A phenylalanine exposed on a helix is the most distinctive residue of this site: a greasy aromatic ring surrounded by lysines, an arginine and a glutamate. It belongs to a macro domain protein from Bacillota, a fold best known for binding ADP-ribose. The binder is an antibody Fv, a heavy and a light variable domain. The structures here are computed, and every verdict on binding is a prediction drawn from a modelled interface, not a measurement.

Target sequence: MGYSMVKGNITDLKADIIVNASNGIGYMGGTIGRFFQLNGVAESIHYVTEGKVEKEAKIAAKKNKYLPRFLCGHKPGEIFITGAGNLNASYIVHAVTMHYPGMSANIDIVKILLPKILFKSRELNAKSLVLPLLGTGTGRIPKNEIIKLYEDFFTDINDIDIIVSYI

Starting design, heavy then light: VH: EVQLVESGGGLVQPKGSLKLSCATSGFDSNRKNDHWVRQAPGKDLEWVARIRKGPPRQATYYAASVKDRITISRDDSQSMLYLEMNSLRSEDTAMYYCVRDNINESSEDDEFWGQGTTLTVSS VL: EIQMTQTTSSLSASLGDRVTISCRASQDIYVMLNWYQQQPDGAVKLLIYYFDQLESGVPSRFSGSGSGTDYSLTITNLEQEDIATYFCQQNFRSRHTFGGGTKLEIK

This is the structural model for those sequences.
Amino acid sequence: MGYSMVKGNITDLKADIIVNASNGIGYMGGTIGRFFQLNGVAESIHYVTEGKVEKEAKIAAKKNKYLPRFLCGHKPGEIFITGAGNLNASYIVHAVTMHYPGMSANIDIVKILLPKILFKSRELNAKSLVLPLLGTGTGRIPKNEIIKLYEDFFTDINDIDIIVSYI
Amino acid sequence: EVQLVESGGGLVQPKGSLKLSCATSGFDSNRKNDHWVRQAPGKDLEWVARIRKGPPRQATYYAASVKDRITISRDDSQSMLYLEMNSLRSEDTAMYYCVRDNINESSEDDEFWGQGTTLTVSS
Amino acid sequence: EIQMTQTTSSLSASLGDRVTISCRASQDIYVMLNWYQQQPDGAVKLLIYYFDQLESGVPSRFSGSGSGTDYSLTITNLEQEDIATYFCQQNFRSRHTFGGGTKLEIK
């Protein structure tokens, strides 16, 4: 009971849900990222899905019709859902680790995100879930701290197959 | 414009059967979770059942107190949610609410409740 | 399963007051807690989800707090329409459970 680790690009894996390491404004690589695969989970998803997931993410981040997206988007610790484009998944659950691209992440935010990811996965009737080591890339949280957190949180979870993707 | 309207309540004898209905209207999609919640007179709210049609798959969940006597179902073509109850007991006497979660990309997780329908199981 | 306890079944307050309603879970629910309002006529609505997030249309005088097993709902500047019964509910496990409710009454 718990989870398995798989080395590889998260976009190559099959699951009911793929988790993205997201920012609050829905940016995943823009026009350049559609043609050149940039580093990161969000950027890999963006490249493989040809910008289709980013389009949905930006719509979700426009939370106020009177304010531009970057003044109103998602806060760290929130999640939102999009389609998965051509990925082998039914949905992408976007876990917001930072408000703006490039900001540092906080392990306390990841602690809040994990139960929300699990709850949403159960609401969607998922039996499998792939997630990255949240907050370890541009968020700069040490990998070993996130691995320990995942071990502690996922040990007793047995209704969903949890797959952790790392590079 | 979103509406949930329960119907089919009434007086039933013990060990009888009843099917409650909930008409759902004004929703943008079928990607919703539906629930039944009940409240016996003077008692707490009690979650009863949940259904989601998917994707990726359909699943149903039941409270332990009602498992094997109750079936939740949903007909998206008619915009109807059902709760079929068998082997009714006096403790099933309650107000029954249908509830729909909007779990889609909305930045605000809106949840909608019907006004309820009363089931009375005679003594 | 997870038991939700609201030890105060009834609470009296005056208009304009600040009131706090408590809820305790039998185990860690990782902030997966909702607050519901039930009006005297039986109508129910969600007030707060994920322990501190206000549902659309809920006045800002409502707020939620807590962590682990202990959670609270706070109503400031109490108004007549706030006279209701308040329930907490955990949704961390698939079998959701409600607290026993706290009835808020006029002093």

Residues are numbered sequentially along each chain. The phenylalanine is the target's F119. In the starting design, light M32, Y50 and N91 all pack against it. The heavy chain covers the other side of the site, where R57 forms a salt bridge with the target's D16, P55 packs on Y91, and the third heavy loop lies along the strand that holds I79 and I81. Each round below changes one or two residues of the current lead, which at first is this starting design.

## Round 1: light F92K

The mutation F92K falls in the third light loop. F92 makes a backbone hydrogen bond to the target's R122. The F92K variant's engagement with the target likely fades, and by a large margin, so the starting design remains the current lead. The model finds no placement for K92 that can be trusted, so there are no new contacts to read. Charge is a plausible reason: lysine replaces a neutral aromatic ring with a positive group close to R122, which is itself positive.

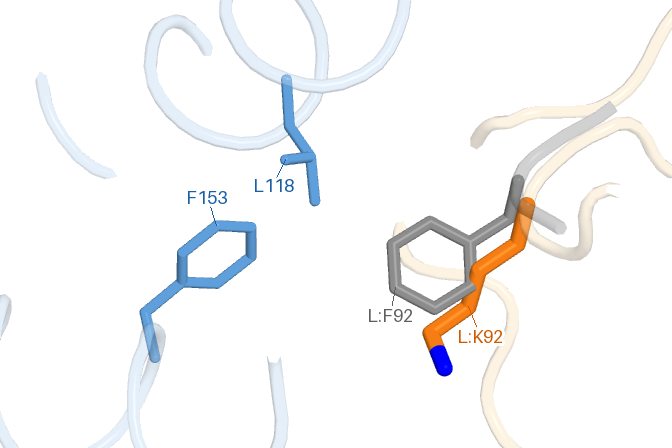
Close-up of light F92K laid onto the earlier design's pose, with the old side chain in gray, the new one in orange and the target's L118 and F153 in blue. Only one of the repeated predictions is pictured each time, with dashes for its possible hydrogen bonds; the text follows the consensus of the predictions, so the two can differ.

## Round 2: light N91Y

One residue earlier in the same loop, N91 packs on the target's F119. The mutation is N91Y, which puts a second aromatic ring beside the first. The binder with N91Y should bind the target far less avidly than the current lead, which stays in place. Again the model offers no reliable position for the new side chain. Tyrosine is much larger than asparagine, so crowding is a reasonable guess, though no contact confirms it.

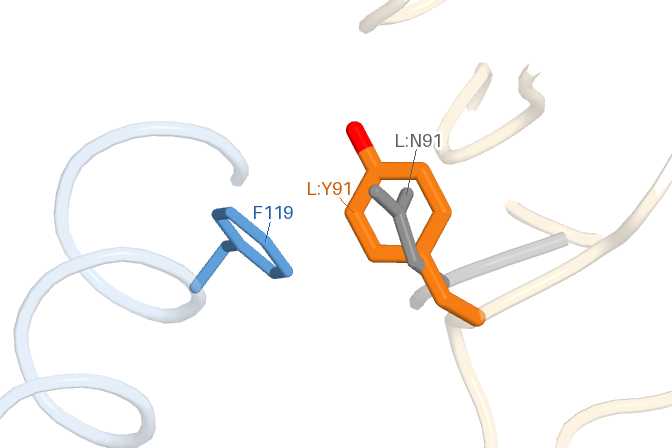
Close-up of light N91Y laid onto the earlier design's pose, with the target's F119.

## Round 3: heavy P56L with light N91V

This round pairs two mutations on opposite sides of the interface. Heavy P56L is in the second heavy loop, where P56 packs on the target's D16 and S90. Light N91V returns to the residue that packs on F119. It is the pair P56L and N91V whose predicted consequences are reported here: binding worsens greatly, and neither mutation is kept. Both new side chains lack a dependable modelled position, so the contacts do not explain the loss, and nothing here says which mutation matters more.

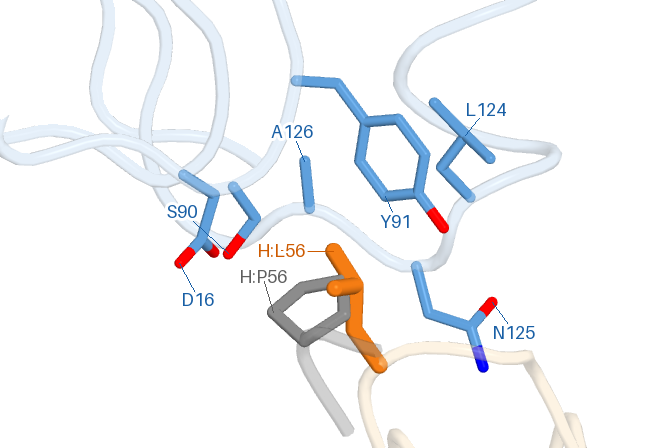
Close-up of heavy P56L, with the target's D16, S90, Y91, L124, N125 and A126.

## Round 4: heavy R52Y with light Y30W

Heavy R52, in the second heavy loop, hydrogen-bonds to the target's Y91, packs on L124 and N125, and makes a backbone hydrogen bond to N125. Light Y30, in the first light loop, packs on P115 and F153. The mutations are R52Y and Y30W. The predicted interface for the pair is likely better than that of the current lead, so both are carried forward.

Y52 keeps the packing on L124 and N125 but gives up both hydrogen bonds. W30 leaves P115 and packs on L149, D152 and F153. Nearby, heavy R31 now packs on Y91, and heavy Y61 hydrogen-bonds to N125. Tryptophan's larger aromatic surface probably helps on this greasy patch, but the two mutations arrive together and the gain cannot be divided between them.

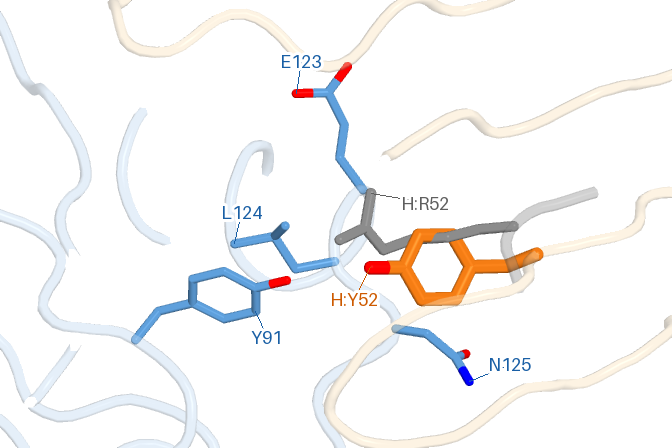
Close-up of heavy R52Y, with the target's Y91, E123, L124 and N125.

## Round 5: heavy Y52N with heavy E105K

Heavy Y52, new in the current lead, packs on the target's L124 and N125. Heavy E105, in the third heavy loop, pairs backbone to backbone with I81 on the strand. The mutations are Y52N and E105K. The engagement of the Y52N and E105K variant with the target likely fades, again by a large margin, and the current lead is unchanged.

N52 does find polar partners, hydrogen-bonding to N125 and to the backbone of R122. K105 loses the strand pairing and ends up only loosely near K120. The whole binder settles differently, and heavy N33, R50 and P55 lose their hydrogen bonds to the target. Setting one lysine near another is an unfavorable swap and may contribute, but the asparagine could be equally at fault.

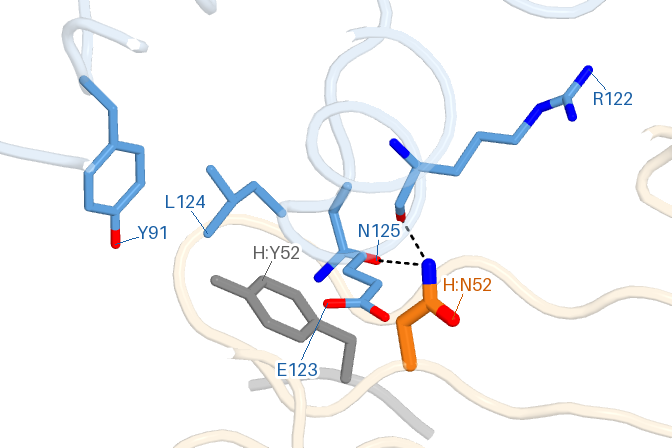
Close-up of heavy Y52N, with the target's Y91, R122, E123, L124 and N125.

## Round 6: light Y50P

Light Y50, in the second light loop, packs on the target's K116 and F119. The mutation is Y50P. The binder with Y50P should bind the target less avidly than the current lead, a plain loss rather than a collapse, and Y50 is retained. P50 still packs on F119 but no longer on K116. Its neighbor, light F51, moves into contact with P115 and K116, which evidently does not make up the difference. Proline is smaller and has no aromatic ring, so it likely offers F119 a poorer partner.

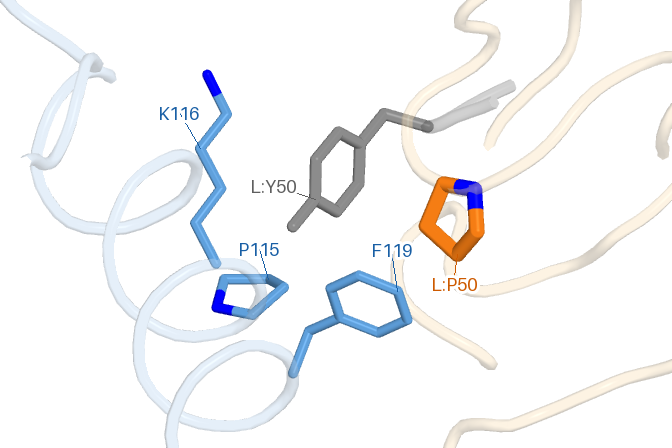
Close-up of light Y50P, with the target's P115, K116 and F119.

## Round 7: heavy P55V with heavy P56T

Two neighboring prolines change in the second heavy loop. P55 packs on the target's Y91 and makes a backbone hydrogen bond to it; P56 packs on D16 and N125. The mutations are P55V and P56T. It is this pair whose predicted consequences are reported here: binding worsens greatly, and both prolines stay in the current lead. The model cannot place either new side chain with confidence. The contacts therefore give no reason, and the two positions cannot be told apart.

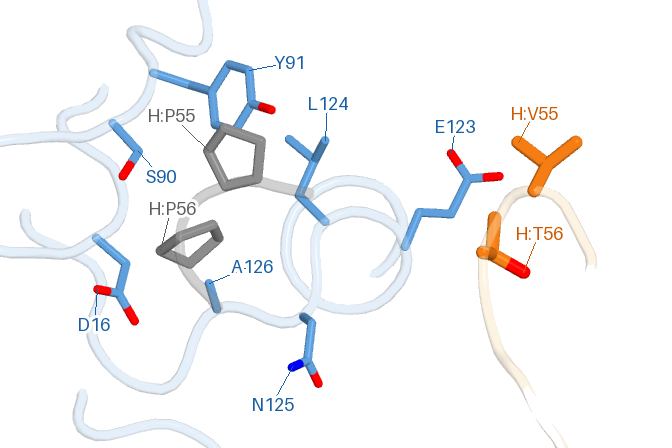
Close-up of heavy P56T and P55V laid onto the earlier design's pose, with the target's D16, S90, Y91, E123, L124, N125 and A126.

## Round 8: heavy S107D with light N91T

Heavy S107, in the third heavy loop, pairs with the target's I79 backbone to backbone, and its side chain also hydrogen-bonds to the I79 backbone. Light N91 packs on F119. The mutations are S107D and N91T. The predicted interface for S107D and N91T is likely better than that of the current lead, and the pair becomes the new lead.

D107 keeps the backbone pairing with I79, packs on E78, I79 and K116, and forms a salt bridge with K116. T91 still packs on F119 and adds a backbone hydrogen bond to R122. Heavy P55 loses its backbone hydrogen bond to Y91. The opposite charges of D107 and K116 are a likely source of the gain, though T91 may share in it.

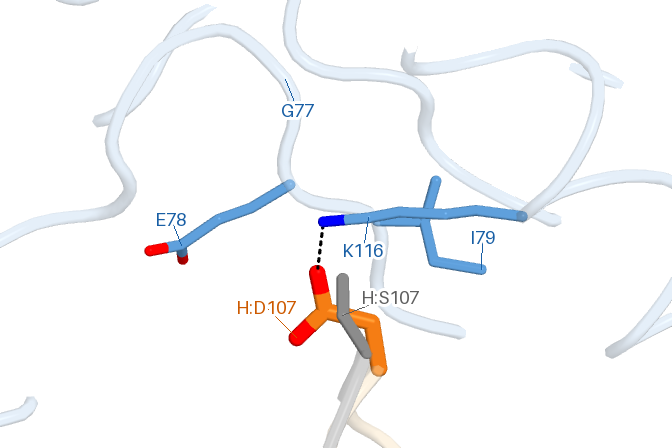
Close-up of heavy S107D, with the target's G77, E78, I79 and K116.

## Round 9: light T91S

Light T91 now packs on the target's F119 and makes a backbone hydrogen bond to R122. The mutation T91S stands alone in this round and removes little more than a methyl group. The T91S variant's engagement with the target likely fades, and the predicted drop is large, so T91 stays. S91 keeps the backbone hydrogen bond but loses the packing on F119. The binder also shifts, and heavy R31, R57 and Y61 lose contacts with Y91 and K127. The missing methyl group probably matters because it is the greasy part of threonine.

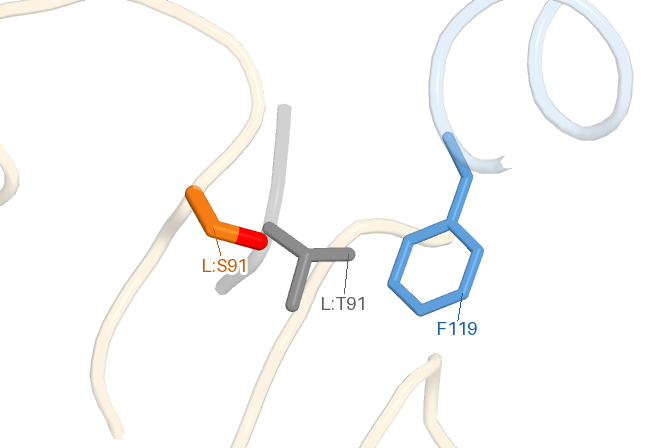
Close-up of light T91S, with the target's F119.

## Round 10: heavy R50D with heavy Y52L

Heavy R50 uses its side chain to hydrogen-bond to the backbone of the target's R122, and heavy Y52 packs on L124 and N125. The mutations are R50D and Y52L. The binder with R50D and Y52L should bind the target less avidly than the current lead, which holds its place. D50 makes no lasting contact, and L52 packs on N125 alone. Across the interface, light T91 loses its packing on F119. Aspartate is shorter than arginine and opposite in charge, so it likely cannot replace the lost hydrogen bond, but the share due to each mutation remains open.

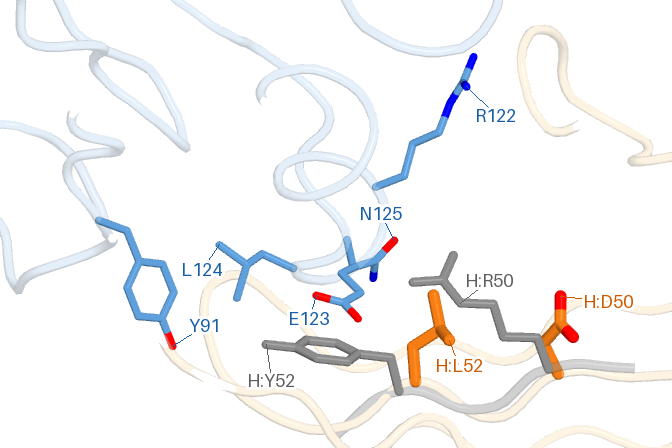
Close-up of heavy Y52L and R50D, with the target's Y91, R122, E123, L124 and N125.

## Round 11: heavy S106D with light H96M

Heavy S106 makes a backbone hydrogen bond to the target's K120. Light H96, in the third light loop, has no lasting contact with the target. The mutations are S106D and H96M. It is this pair whose predicted consequences are reported here: binding holds at about the same level, and the current lead goes on without them. D106 keeps the backbone hydrogen bond, and M96 touches nothing consistently, just like the histidine. A bond made by the backbone can survive a change of side chain, which fits the flat result.

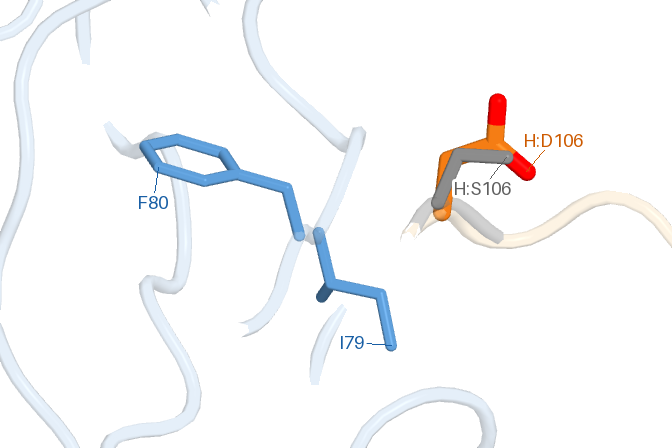
Close-up of heavy S106D, with the target's I79 and F80.

## Round 12: heavy E105S

Heavy E105 pairs backbone to backbone with the target's I81 and also packs on it. The mutation is E105S, on its own. The predicted interface for E105S is likely better than that of the current lead, and serine is carried forward. S105 keeps the strand pairing but not the packing, and heavy P55 regains its backbone hydrogen bond to Y91. In the starting pose E105 lies near the target's E56, so shedding a negative charge may be what helps.

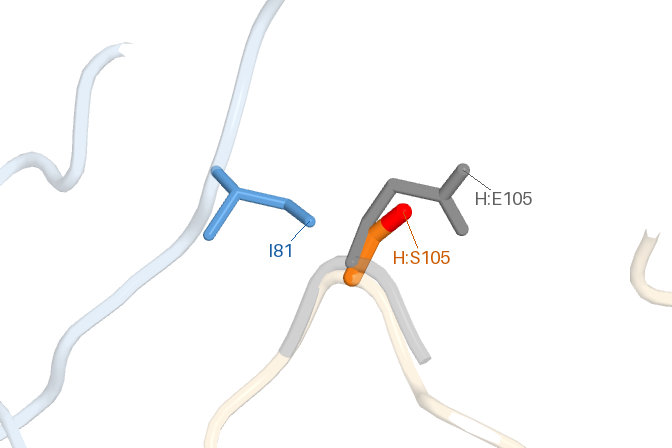
Close-up of heavy E105S, with the target's I81.

## Round 13: heavy P56K

Heavy P56 packs on the target's D16 and N125. The mutation is P56K, which brings a positive charge toward an acidic neighbor. The P56K variant's engagement with the target likely fades, with a large predicted loss, and P56 remains. K56 makes no lasting contact, not even with D16. Heavy R31 and P55 both lose their hold on Y91. The contacts show what is lost but not why the lysine fails to pair with D16.

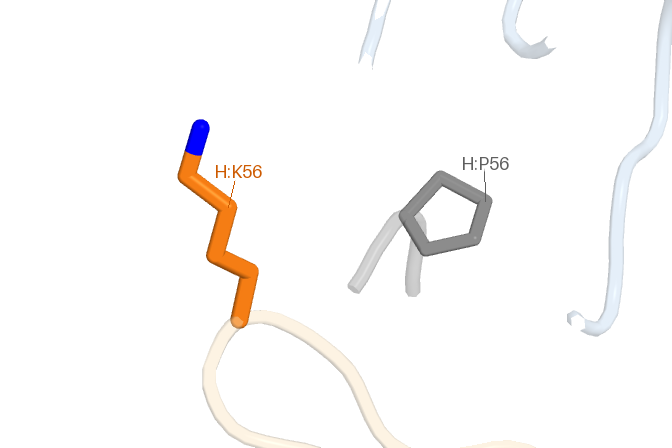
Close-up of heavy P56K with the earlier binder laid onto the new pose; no target residue is close enough to be drawn.

## Round 14: heavy D109I with light R93S

Heavy D109, late in the third heavy loop, packs on the target's F119 but sits near E123, another negative charge. Light R93 is only marginally in reach of R122 and D156. The mutations are D109I and R93S. The binder with D109I and R93S should bind the target more avidly than the current lead, and both are adopted. I109 keeps the packing on F119 without the like charge near E123, while S93 stays at the margin of R122. A greasy, uncharged side chain likely suits F119 better, though R93S may also contribute.

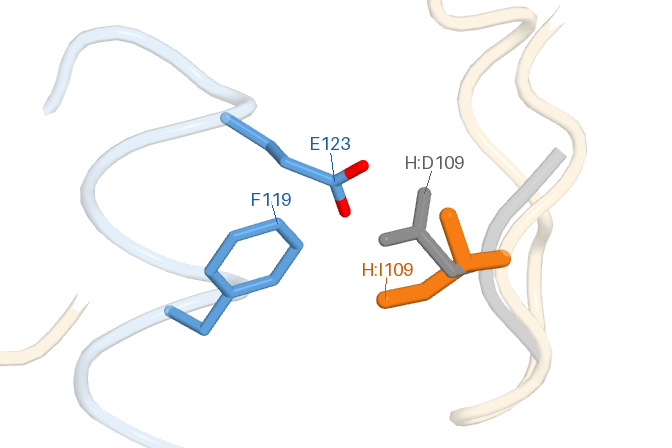
Close-up of heavy D109I, with the target's F119 and E123.

## The best design

The lead after round 14 is the best of the run, and it is predicted to bind far better than the starting design. It carries heavy R52Y, E105S, S107D and D109I, and light Y30W, N91T and R93S.

Final design, heavy then light: VH: EVQLVESGGGLVQPKGSLKLSCATSGFDSNRKNDHWVRQAPGKDLEWVARIYKGPPRQATYYAASVKDRITISRDDSQSMLYLEMNSLRSEDTAMYYCVRDNINSSDEIDEFWGQGTTLTVSS VL: EIQMTQTTSSLSASLGDRVTISCRASQDIWVMLNWYQQQPDGAVKLLIYYFDQLESGVPSRFSGSGSGTDYSLTITNLEQEDIATYFCQQTFSSRHTFGGGTKLEIK

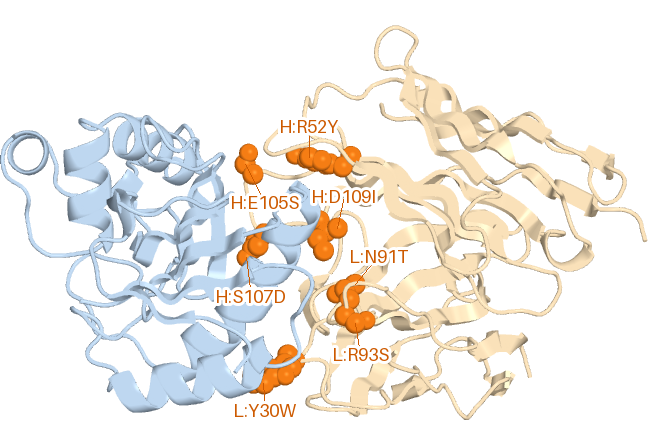
The whole final complex, with the target in pale blue, the binder in pale orange and the side chains that differ from the start as orange spheres.

## What this target wants from a binder

The predictions favor a close, greasy surround for F119. Light Y50 should stay aromatic, since proline is weaker there. Light 91 looks like a demanding position: threonine sits in the best design, while serine alone costs a great deal and tyrosine alone also fails. Heavy 109 appears to favor an uncharged, greasy side chain, and light 30 a large aromatic one facing L149, D152 and F153, though each of those gains came with a partner mutation. Light F92 is best left alone, at least in preference to lysine.

Along the strand, the third heavy loop needs its backbone pairing with I79 and I81. Small, neutral serine is favored at heavy 105, and an acid at heavy 107 can reach K116, although that gain too was shared.

In the second heavy loop, P56 tolerates none of the replacements tried; only lysine was tested alone, but leucine and threonine failed in company. P55 is best kept with it. Heavy Y52 and R50 also look worth keeping, with the doubt that their replacements were never tested singly.

What to avoid is mostly a matter of charge and fit: positive groups near R122 or K120, negative ones near E123, and bulk or lost packing where the light chain meets F119.